# A nanobody against an Acidobacteriota toxin

Target, a toxin from Acidobacteriota or possibly one domain of it: MANSYKITEFAVSDLKEIWEYIAEFNSESASRTINELTEKFHLLANNPMLGRTEHDYIIGLRSFPYKKYVIYYFPTENGVEIYRVFHGARNIEDSFEDYFEGLKS

Starting nanobody (VHH): QVQLQESGGGLVEAGGSLRLSCLGSGLGSDLKPMGWFRQAPGKEREFVASISYSGSYINYADSVKGRFTISRDNAKNTVYLQMSSLKPEDTAVYYCAGVNRFFRNVWGQGTQVTVSS

In silico complex, binder last:
Amino acid sequence: MANSYKITEFAVSDLKEIWEYIAEFNSESASRTINELTEKFHLLANNPMLGRTEHDYIIGLRSFPYKKYVIYYFPTENGVEIYRVFHGARNIEDSFEDYFEGLKS
Amino acid sequence: QVQLQESGGGLVEAGGSLRLSCLGSGLGSDLKPMGWFRQAPGKEREFVASISYSGSYINYADSVKGRFTISRDNAKNTVYLQMSSLKPEDTAVYYCAGVNRFFRNVWGQGTQVTVSS
Repeated sequence: MANSYKITEFAVSDLKEIWEYIAEFNSESASRTINELTEKFHLLANNPMLGRTEHDYIIGLRSFPYKKYVIYYFPTENGVEIYRVFHGARNIEDSFEDYFEGLKS
Repeated sequence: QVQLQESGGGLVEAGGSLRLSCLGSGLGSDLKPMGWFRQAPGKEREFVASISYSGSYINYADSVKGRFTISRDNAKNTVYLQMSSLKPEDTAVYYCAGVNRFFRNVWGQGTQVTVSS
């Protein structure tokens, strides 16, 4: 059975930003990078538990590093749902602060 | 919108058992994971367990593995936490957690579990 992935609107926007950044220097390299990330989405769809748990950010969330990127995703019955793709130098805690503040309230 | 309501907390002697329930409303077709966190006095809230919508992907904190079991009954929109071999260290407010369609955590009000010696 082929598993599949879904991509959230947030992850689509993340991929667009990655493409645009690289394409300012080399459009072929930008397209190659997106293709490589998409290949990892397929890998994760077939191996949903491969990534590390990130339950402290969002319950059920997992992460998978690839080169300088981190893919955030949720396992689903038929594969995965790709939530975000961040550059590895980005401060991930700032992106998820509202999650922890909600817990304290 | 998603709303979560916990029940089943209480006072129990060490070695005893309790079953917590979390009734969700507004879940609709949002097929997101749910689970439990807990917070003891003076400590940060910590993860306990999570379960995917289908039940196929389950995670536990190391401190509860083998003693706690998470399950869900999607026909009743309910997630359960069966707690066995309870220890005084399990004393905490237990919060049900879910994720809404905007990928934001949703929390219940919490239910107190107290384990006496």

## The site

The site combines the target's strand residues F74, E81 and Y83, the loop from H55 to G60, a patch formed by P48, M49, P75 and T76, and helical residues including F10, Y99 and F100. Initially, binder CDR3 sets F103 against the strands, CDR2 lays Y57 on the patch, and CDR1 pairs K32 with target E81. Binder P33, F37 and S50 gather around target I59.

Numbering is sequential along each chain and follows no antibody scheme. All structures and outcomes here come from computation, and no affinity was measured. Each trial mutates the incumbent, the best binder so far, and is compared with it.

## CDR3 and the target's strands

Trial 1, F103L+R104Y, is predicted to be harmful, so the starting design stays. Binder F103 had rested on target T8, F10, F74, E81 and Y83, while R104 formed a salt bridge with target D98. The variant cannot be placed reliably, so its contacts are unknown. Losing either the ring or the charge could be responsible.

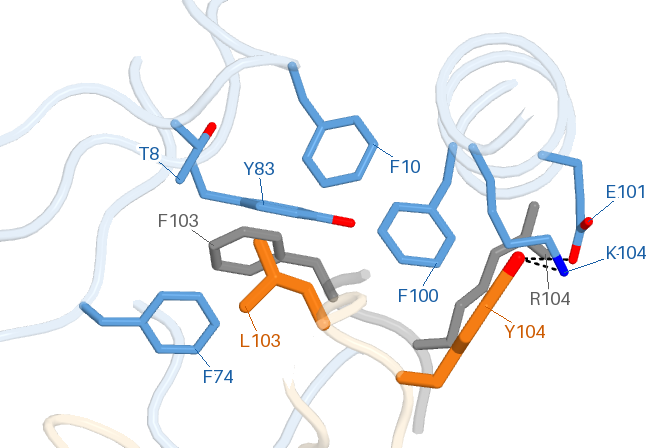
F103L+R104Y near target F10, F74, Y83 and F100, with old side chains in gray, new ones in orange and target residues in blue. Each close-up shows one of several predicted models, with close polar atoms joined by dashes; only those that persist from model to model count as bonds in the text.

In trial 2, N59D+F103Y, predicted affinity is higher, and both mutations carry forward. In CDR2, D59 turns a hydrogen bond with target R62 into a salt bridge and also hydrogen-bonds to target H55. Binder Y103 keeps its ring against target F10, F74 and Y83, reaches F100, and adds a hydrogen bond to E81. Each mutation supplies a polar partner for a nearby target group, but their shares of the gain cannot be separated.

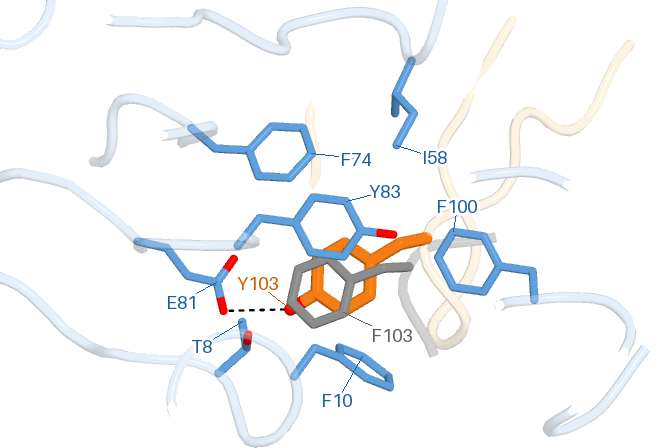
F103Y among target F10, F74, E81, Y83 and F100.

Trial 3, S54G+Y57F+G98M+Y103L, is predicted to diminish binding sharply and is discarded. Binder L103 retains target F10 and Y83 but loses F74, F100 and the hydrogen bond to E81. Elsewhere, binder F57 covers the same patch as tyrosine, G54 makes a backbone hydrogen bond to target E77, and M98 only grazes target I59. Leucine probably covers this broad aromatic surface poorly, though the other mutations may contribute.

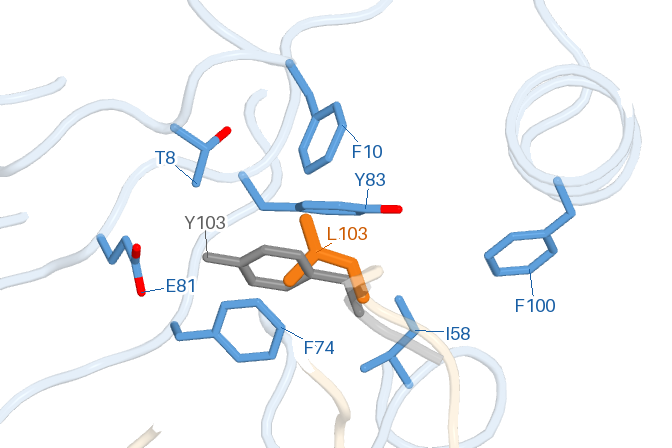
Y103L with target F10, F74, E81, Y83 and F100.

With D59N+N100D+F102L+Y103F in trial 4, predicted affinity is lower and the incumbent stands. The two reversions remove the bonds to target H55 and E81 and reduce the R62 salt bridge to a hydrogen bond. Binder N105 also loses its bond to the backbone of target I59. Binder L102 gains a backbone hydrogen bond to target Y99, while position 100 has no lasting contact either way. The lost polar contacts plausibly outweigh that gain.

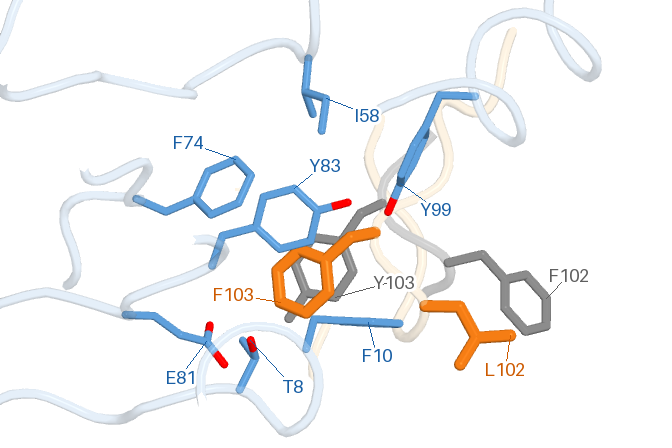
Y103F+F102L beside target F10, F74, E81, Y83 and Y99.

## CDR1, CDR2 and the loops near target E77

Trial 5, P33D+S52N+S56N+Y57F, is predicted to boost binding, and all four mutations join the incumbent. Neither binder serine had a stable contact. Now N56 hydrogen-bonds to the backbone of target E77, and N52 brushes target P75, T76 and E77, presumably because asparagine reaches farther. In CDR1, D33 lies on target I59 and G60, where proline touched G60 and F74, and binder V99 gains contact with I59. Binder F57 keeps the same patch. No mutation can be credited alone.

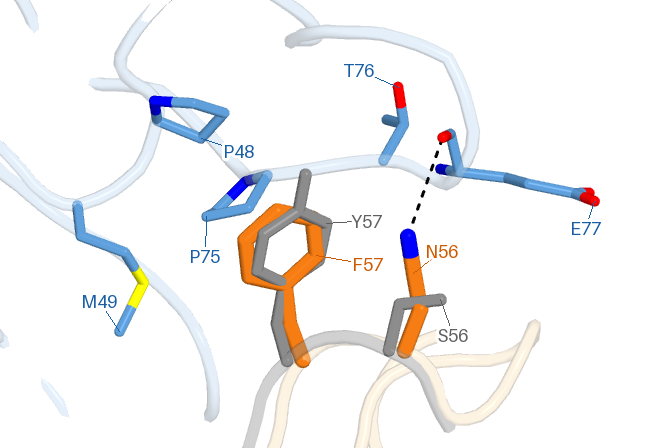
Y57F+S56N against target P48, M49, P75, T76 and E77.

Trial 6 makes D33P+N52S+N56S+Y103F, which is predicted to be harmful and is dropped. The serines again fail to engage the target, so the bond to its E77 backbone disappears. Binder P33 returns to target G60 and F74, V99 leaves target I59, and F103 keeps its aromatic neighbours but loses E81. Since binder F57 and D59 remain, those two evidently cannot sustain the predicted gains by themselves.

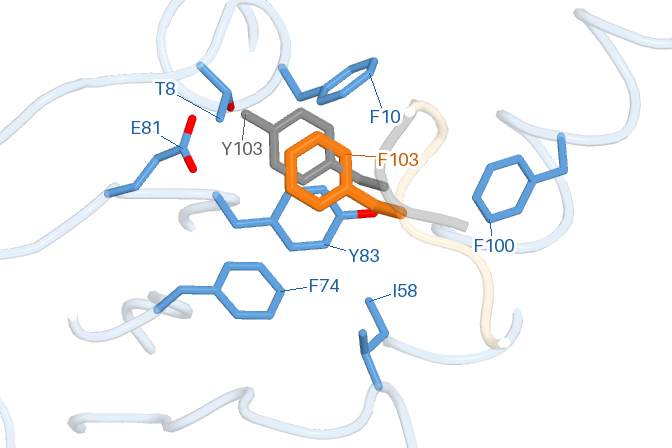
Y103F facing target T8, F10, F74, E81 and Y83.

For trial 7, G35W+S54Y+N56T+R104V, predicted affinity is much lower, and nothing is kept. No dependable binding arrangement emerges. In the incumbent, binder G35 just touches target I59, S54 and N56 meet target E77, and R104 lies on target F100 and hydrogen-bonds to its backbone. Tryptophan and tyrosine may crowd positions that held small residues, and valine lacks arginine's reach and polar tip.

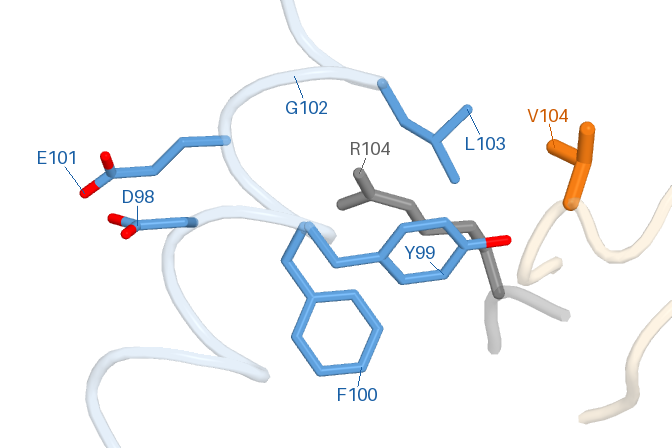
R104V laid onto the earlier design's pose, near target D98, Y99, F100 and E101.

## Around target H55, I59 and F100

Trial 8, D59N+G98R, is predicted to be very harmful and is rejected. By now binder D59 engages target H55 without a steady salt bridge to R62, and G98, at the base of CDR3, lightly touches target I59. The model cannot settle on a complex. Aspartate to asparagine changes little in shape, so a long, charged arginine beside a hydrophobic target residue seems the likelier problem.

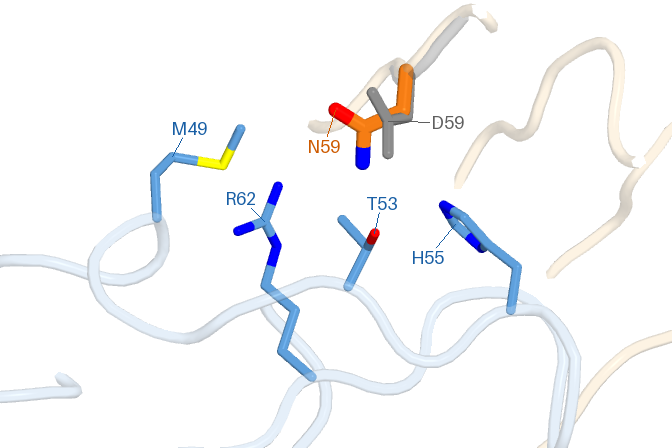
D59N superimposed on the earlier design's pose, with target M49, T53, H55 and R62.

D59Q+V99W, in trial 9, is predicted to diminish binding greatly, leaving the incumbent in place. Binder V99 had fitted against target I58 and I59, a natural match of branched hydrophobic side chains. Tryptophan may be too large there, and glutamine may misplace the polar group that binder D59 offered target H55. With no trustworthy structure for the variant, both ideas remain conjecture.

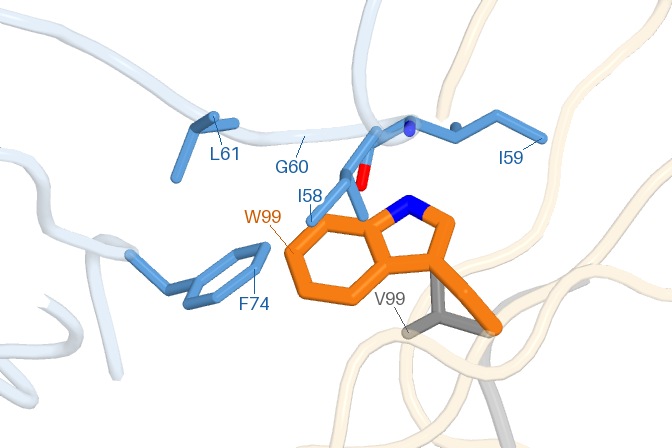
V99W laid onto the earlier design's pose, beside target I58, I59, G60 and F74.

Predicted affinity in trial 10, R104F+N105L, is far lower, and the pair is set aside. Both original CDR3 residues bond to the target's main chain: R104 at F100, and N105 at Y57 and I59. The replacements have no side-chain hydrogen-bonding groups, and the variant's placement is uncertain. A surface rich in hydrophobic side chains may still need polar partners for its exposed backbone.

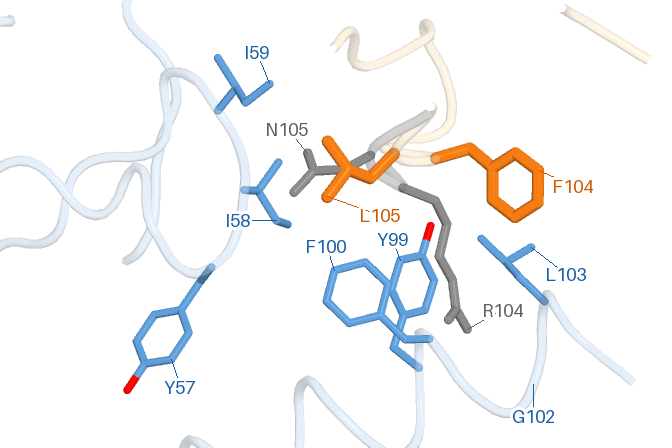
R104F+N105L overlaid on the earlier design's pose, near target Y57, I59, Y99 and F100.

Trial 11 combines D59V+G98S+F102Y+R104S and is predicted to be strongly harmful, so it goes no further. No credible complex results. Valine cannot reproduce the side-chain bond from binder D59 to target H55, and serine is probably too short to replace R104 on target F100. Binder G98 and F102 had only glancing contacts, with target I59 and L103 respectively, which say little about their part.

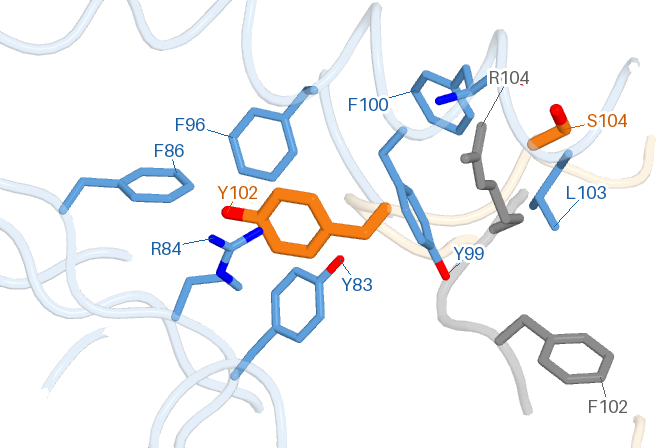
F102Y+R104S placed on the earlier design's pose, near target Y83, F96, Y99, F100 and L103.

## From the target's P48 patch to the CDR3 contacts

Trial 12, D33P+F57Y+D59N+Y103F, is predicted to diminish binding and is not adopted. Binder P33 trades target I59 for F74, N59 trades target H55 for R62, and Y57 covers the usual patch. Binder F103 keeps its packing but cannot hydrogen-bond to target E81. Although unchanged, binder N56 loses its bond to target E77 and R104 its packing on target F100, suggesting that the effects spread across the interface.

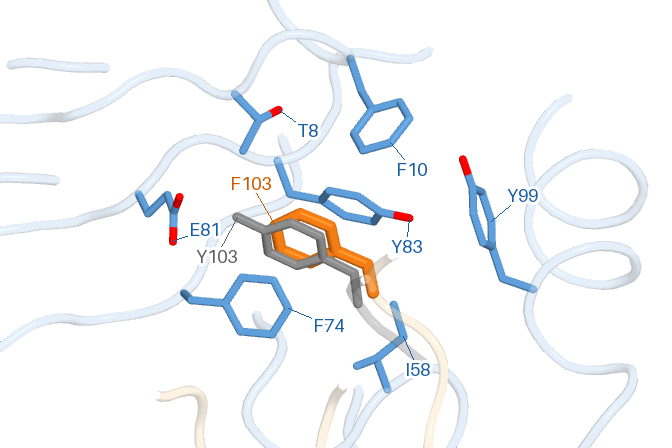
Y103F with target T8, F10, F74, E81 and Y83.

Trial 13, F57Y+D59N, is predicted to be harmless, with about the same result as the incumbent, which stays. Either ring at binder position 57 covers target P48, M49, P75 and T76. Binder N59 bonds to target R62 instead of H55, and framework F37 also leaves H55. This tolerance suggests that the loss in trial 12 involves D33P, Y103F or both, and strengthens the case against G98R in trial 8.

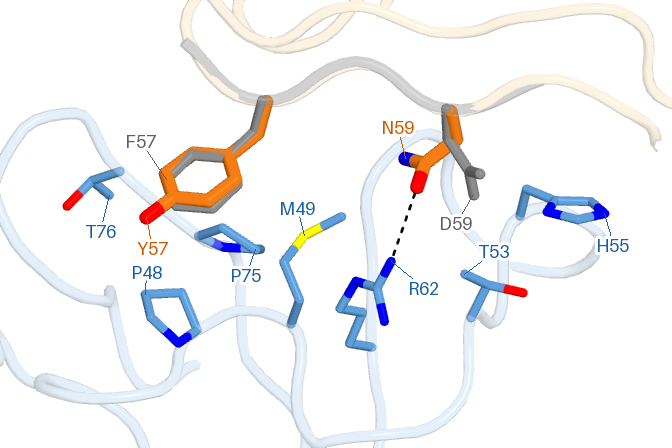
F57Y+D59N with target P48, M49, H55, R62, P75 and T76.

With D33L+N56R in trial 14, predicted affinity is much lower, and neither mutation is retained. Binder L33 still lies on target I59 and G60, and R56 still bonds to the backbone of target E77. Binder N52 and S54 even gain hydrogen bonds to E77, though S54 loses its packing there. These contacts do not explain so large a drop.

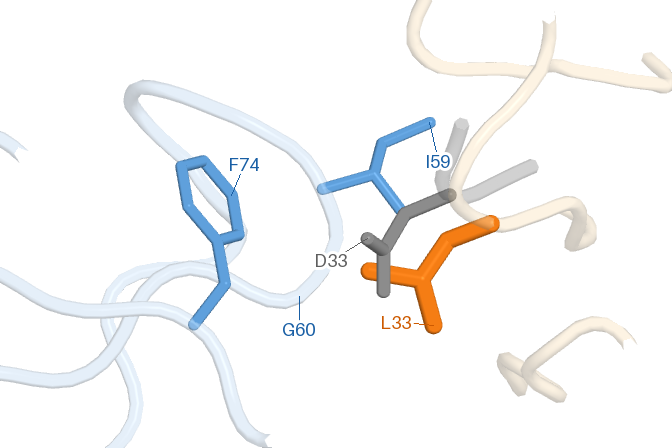
D33L next to target I59, G60 and F74.

Trial 15, S50T+N52F+S54D+Y103M, is predicted to be very harmful and is abandoned. The variant has no well-defined position on the target. Methionine gives up the ring and hydroxyl that binder Y103 set against target F74, Y83 and E81, while D54 could repel the acidic target E77 that serine touched. Binder positions 50 and 52, previously in light contact, also grow. Any of these changes could matter.

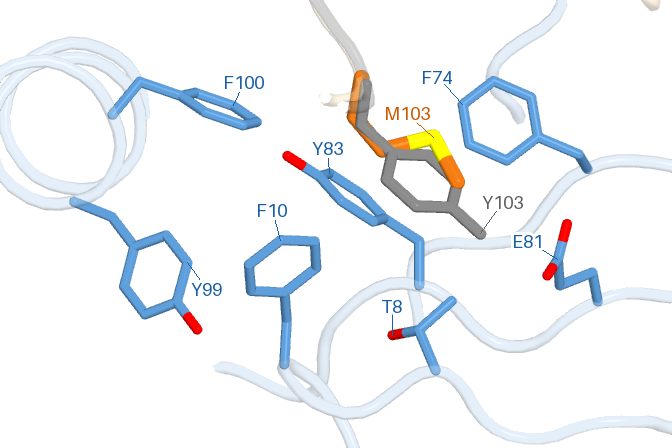
Y103M among target F10, F74, E81, Y83 and Y99.

In trial 16, G35V+F102G is predicted to diminish binding severely, and the incumbent holds. Binder V35 packs against target H55 and I59, where glycine hardly reached I59, but binder D59 loses its bond to H55 and F57 loses target T76. Position 102 exchanges a faint contact with target L103 for one with Y99. Valine may wedge the surfaces apart, or glycine may loosen CDR3.

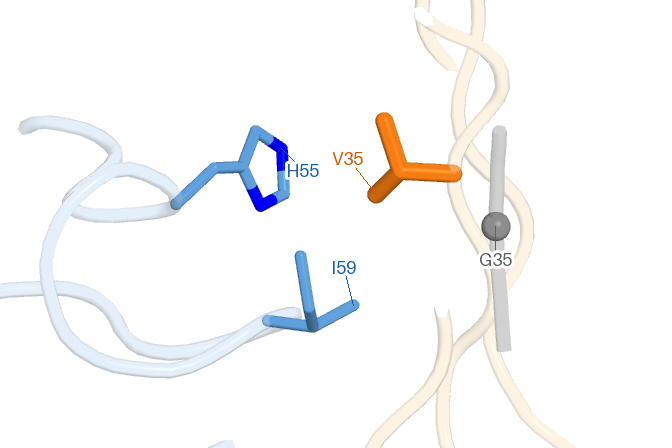
G35V beside target H55 and I59.

Trial 17, G98D+R104T, gives far lower predicted affinity and is discarded. Again the complex cannot be modelled with confidence. Binder D98 would bring a charge close to target I59, and threonine is unlikely to match the packing and backbone bond that R104 makes at target F100. Neither mutation is tested alone.

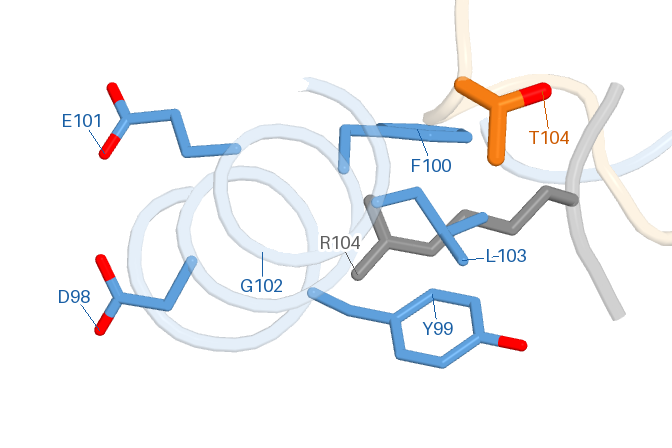
R104T laid onto the earlier design's pose, near target D98, Y99, F100 and E101.

## The overall design

The best design comes from trial 5 and carries P33D+S52N+S56N+Y57F+N59D+F103Y. Its predicted affinity is far higher than the starting nanobody's, and its modelled interface is moderately confident.

Final sequence: QVQLQESGGGLVEAGGSLRLSCLGSGLGSDLKDMGWFRQAPGKEREFVASINYSGNFIDYADSVKGRFTISRDNAKNTVYLQMSSLKPEDTAVYYCAGVNRFYRNVWGQGTQVTVSS

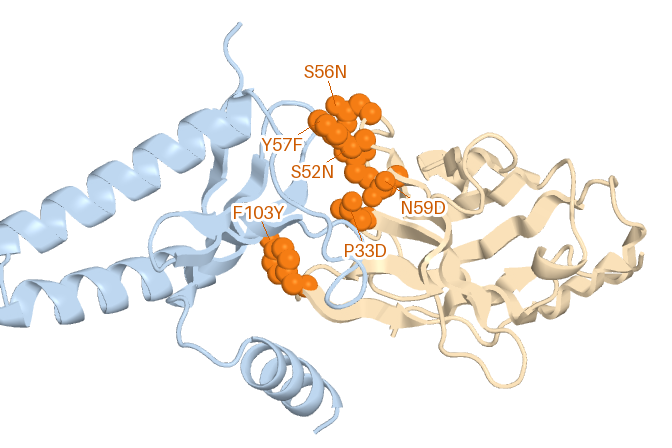
The whole final complex, with the target in pale blue, the binder in pale orange and side chains that differ from the start as orange spheres.

## What the target wants

The predictions favor an aromatic ring at binder position 103 against target F10, F74 and Y83, preferably tyrosine, whose hydroxyl can bond to E81. Binder K32 pairs with that same glutamate. Position 57 supplies another ring, phenylalanine or tyrosine, for the target's P48, M49, P75 and T76 patch.

Around target I58 and I59, the favored binder surface is compact, with D33, F37 and V99 in contact and glycines at 35 and 98. Polar side chains meet the target's backbone: N56 at E77, R104 at F100, and N105 at Y57 and I59. Binder position 59 accepts aspartate facing target H55, or asparagine facing R62 when tested alongside Y57.

The predictions argue against leucine or methionine at binder position 103, replacing R104, and enlarging G35, G98 or V99. Every such variant fared worse, but each carried other mutations too, so these cautions are inferences from combinations.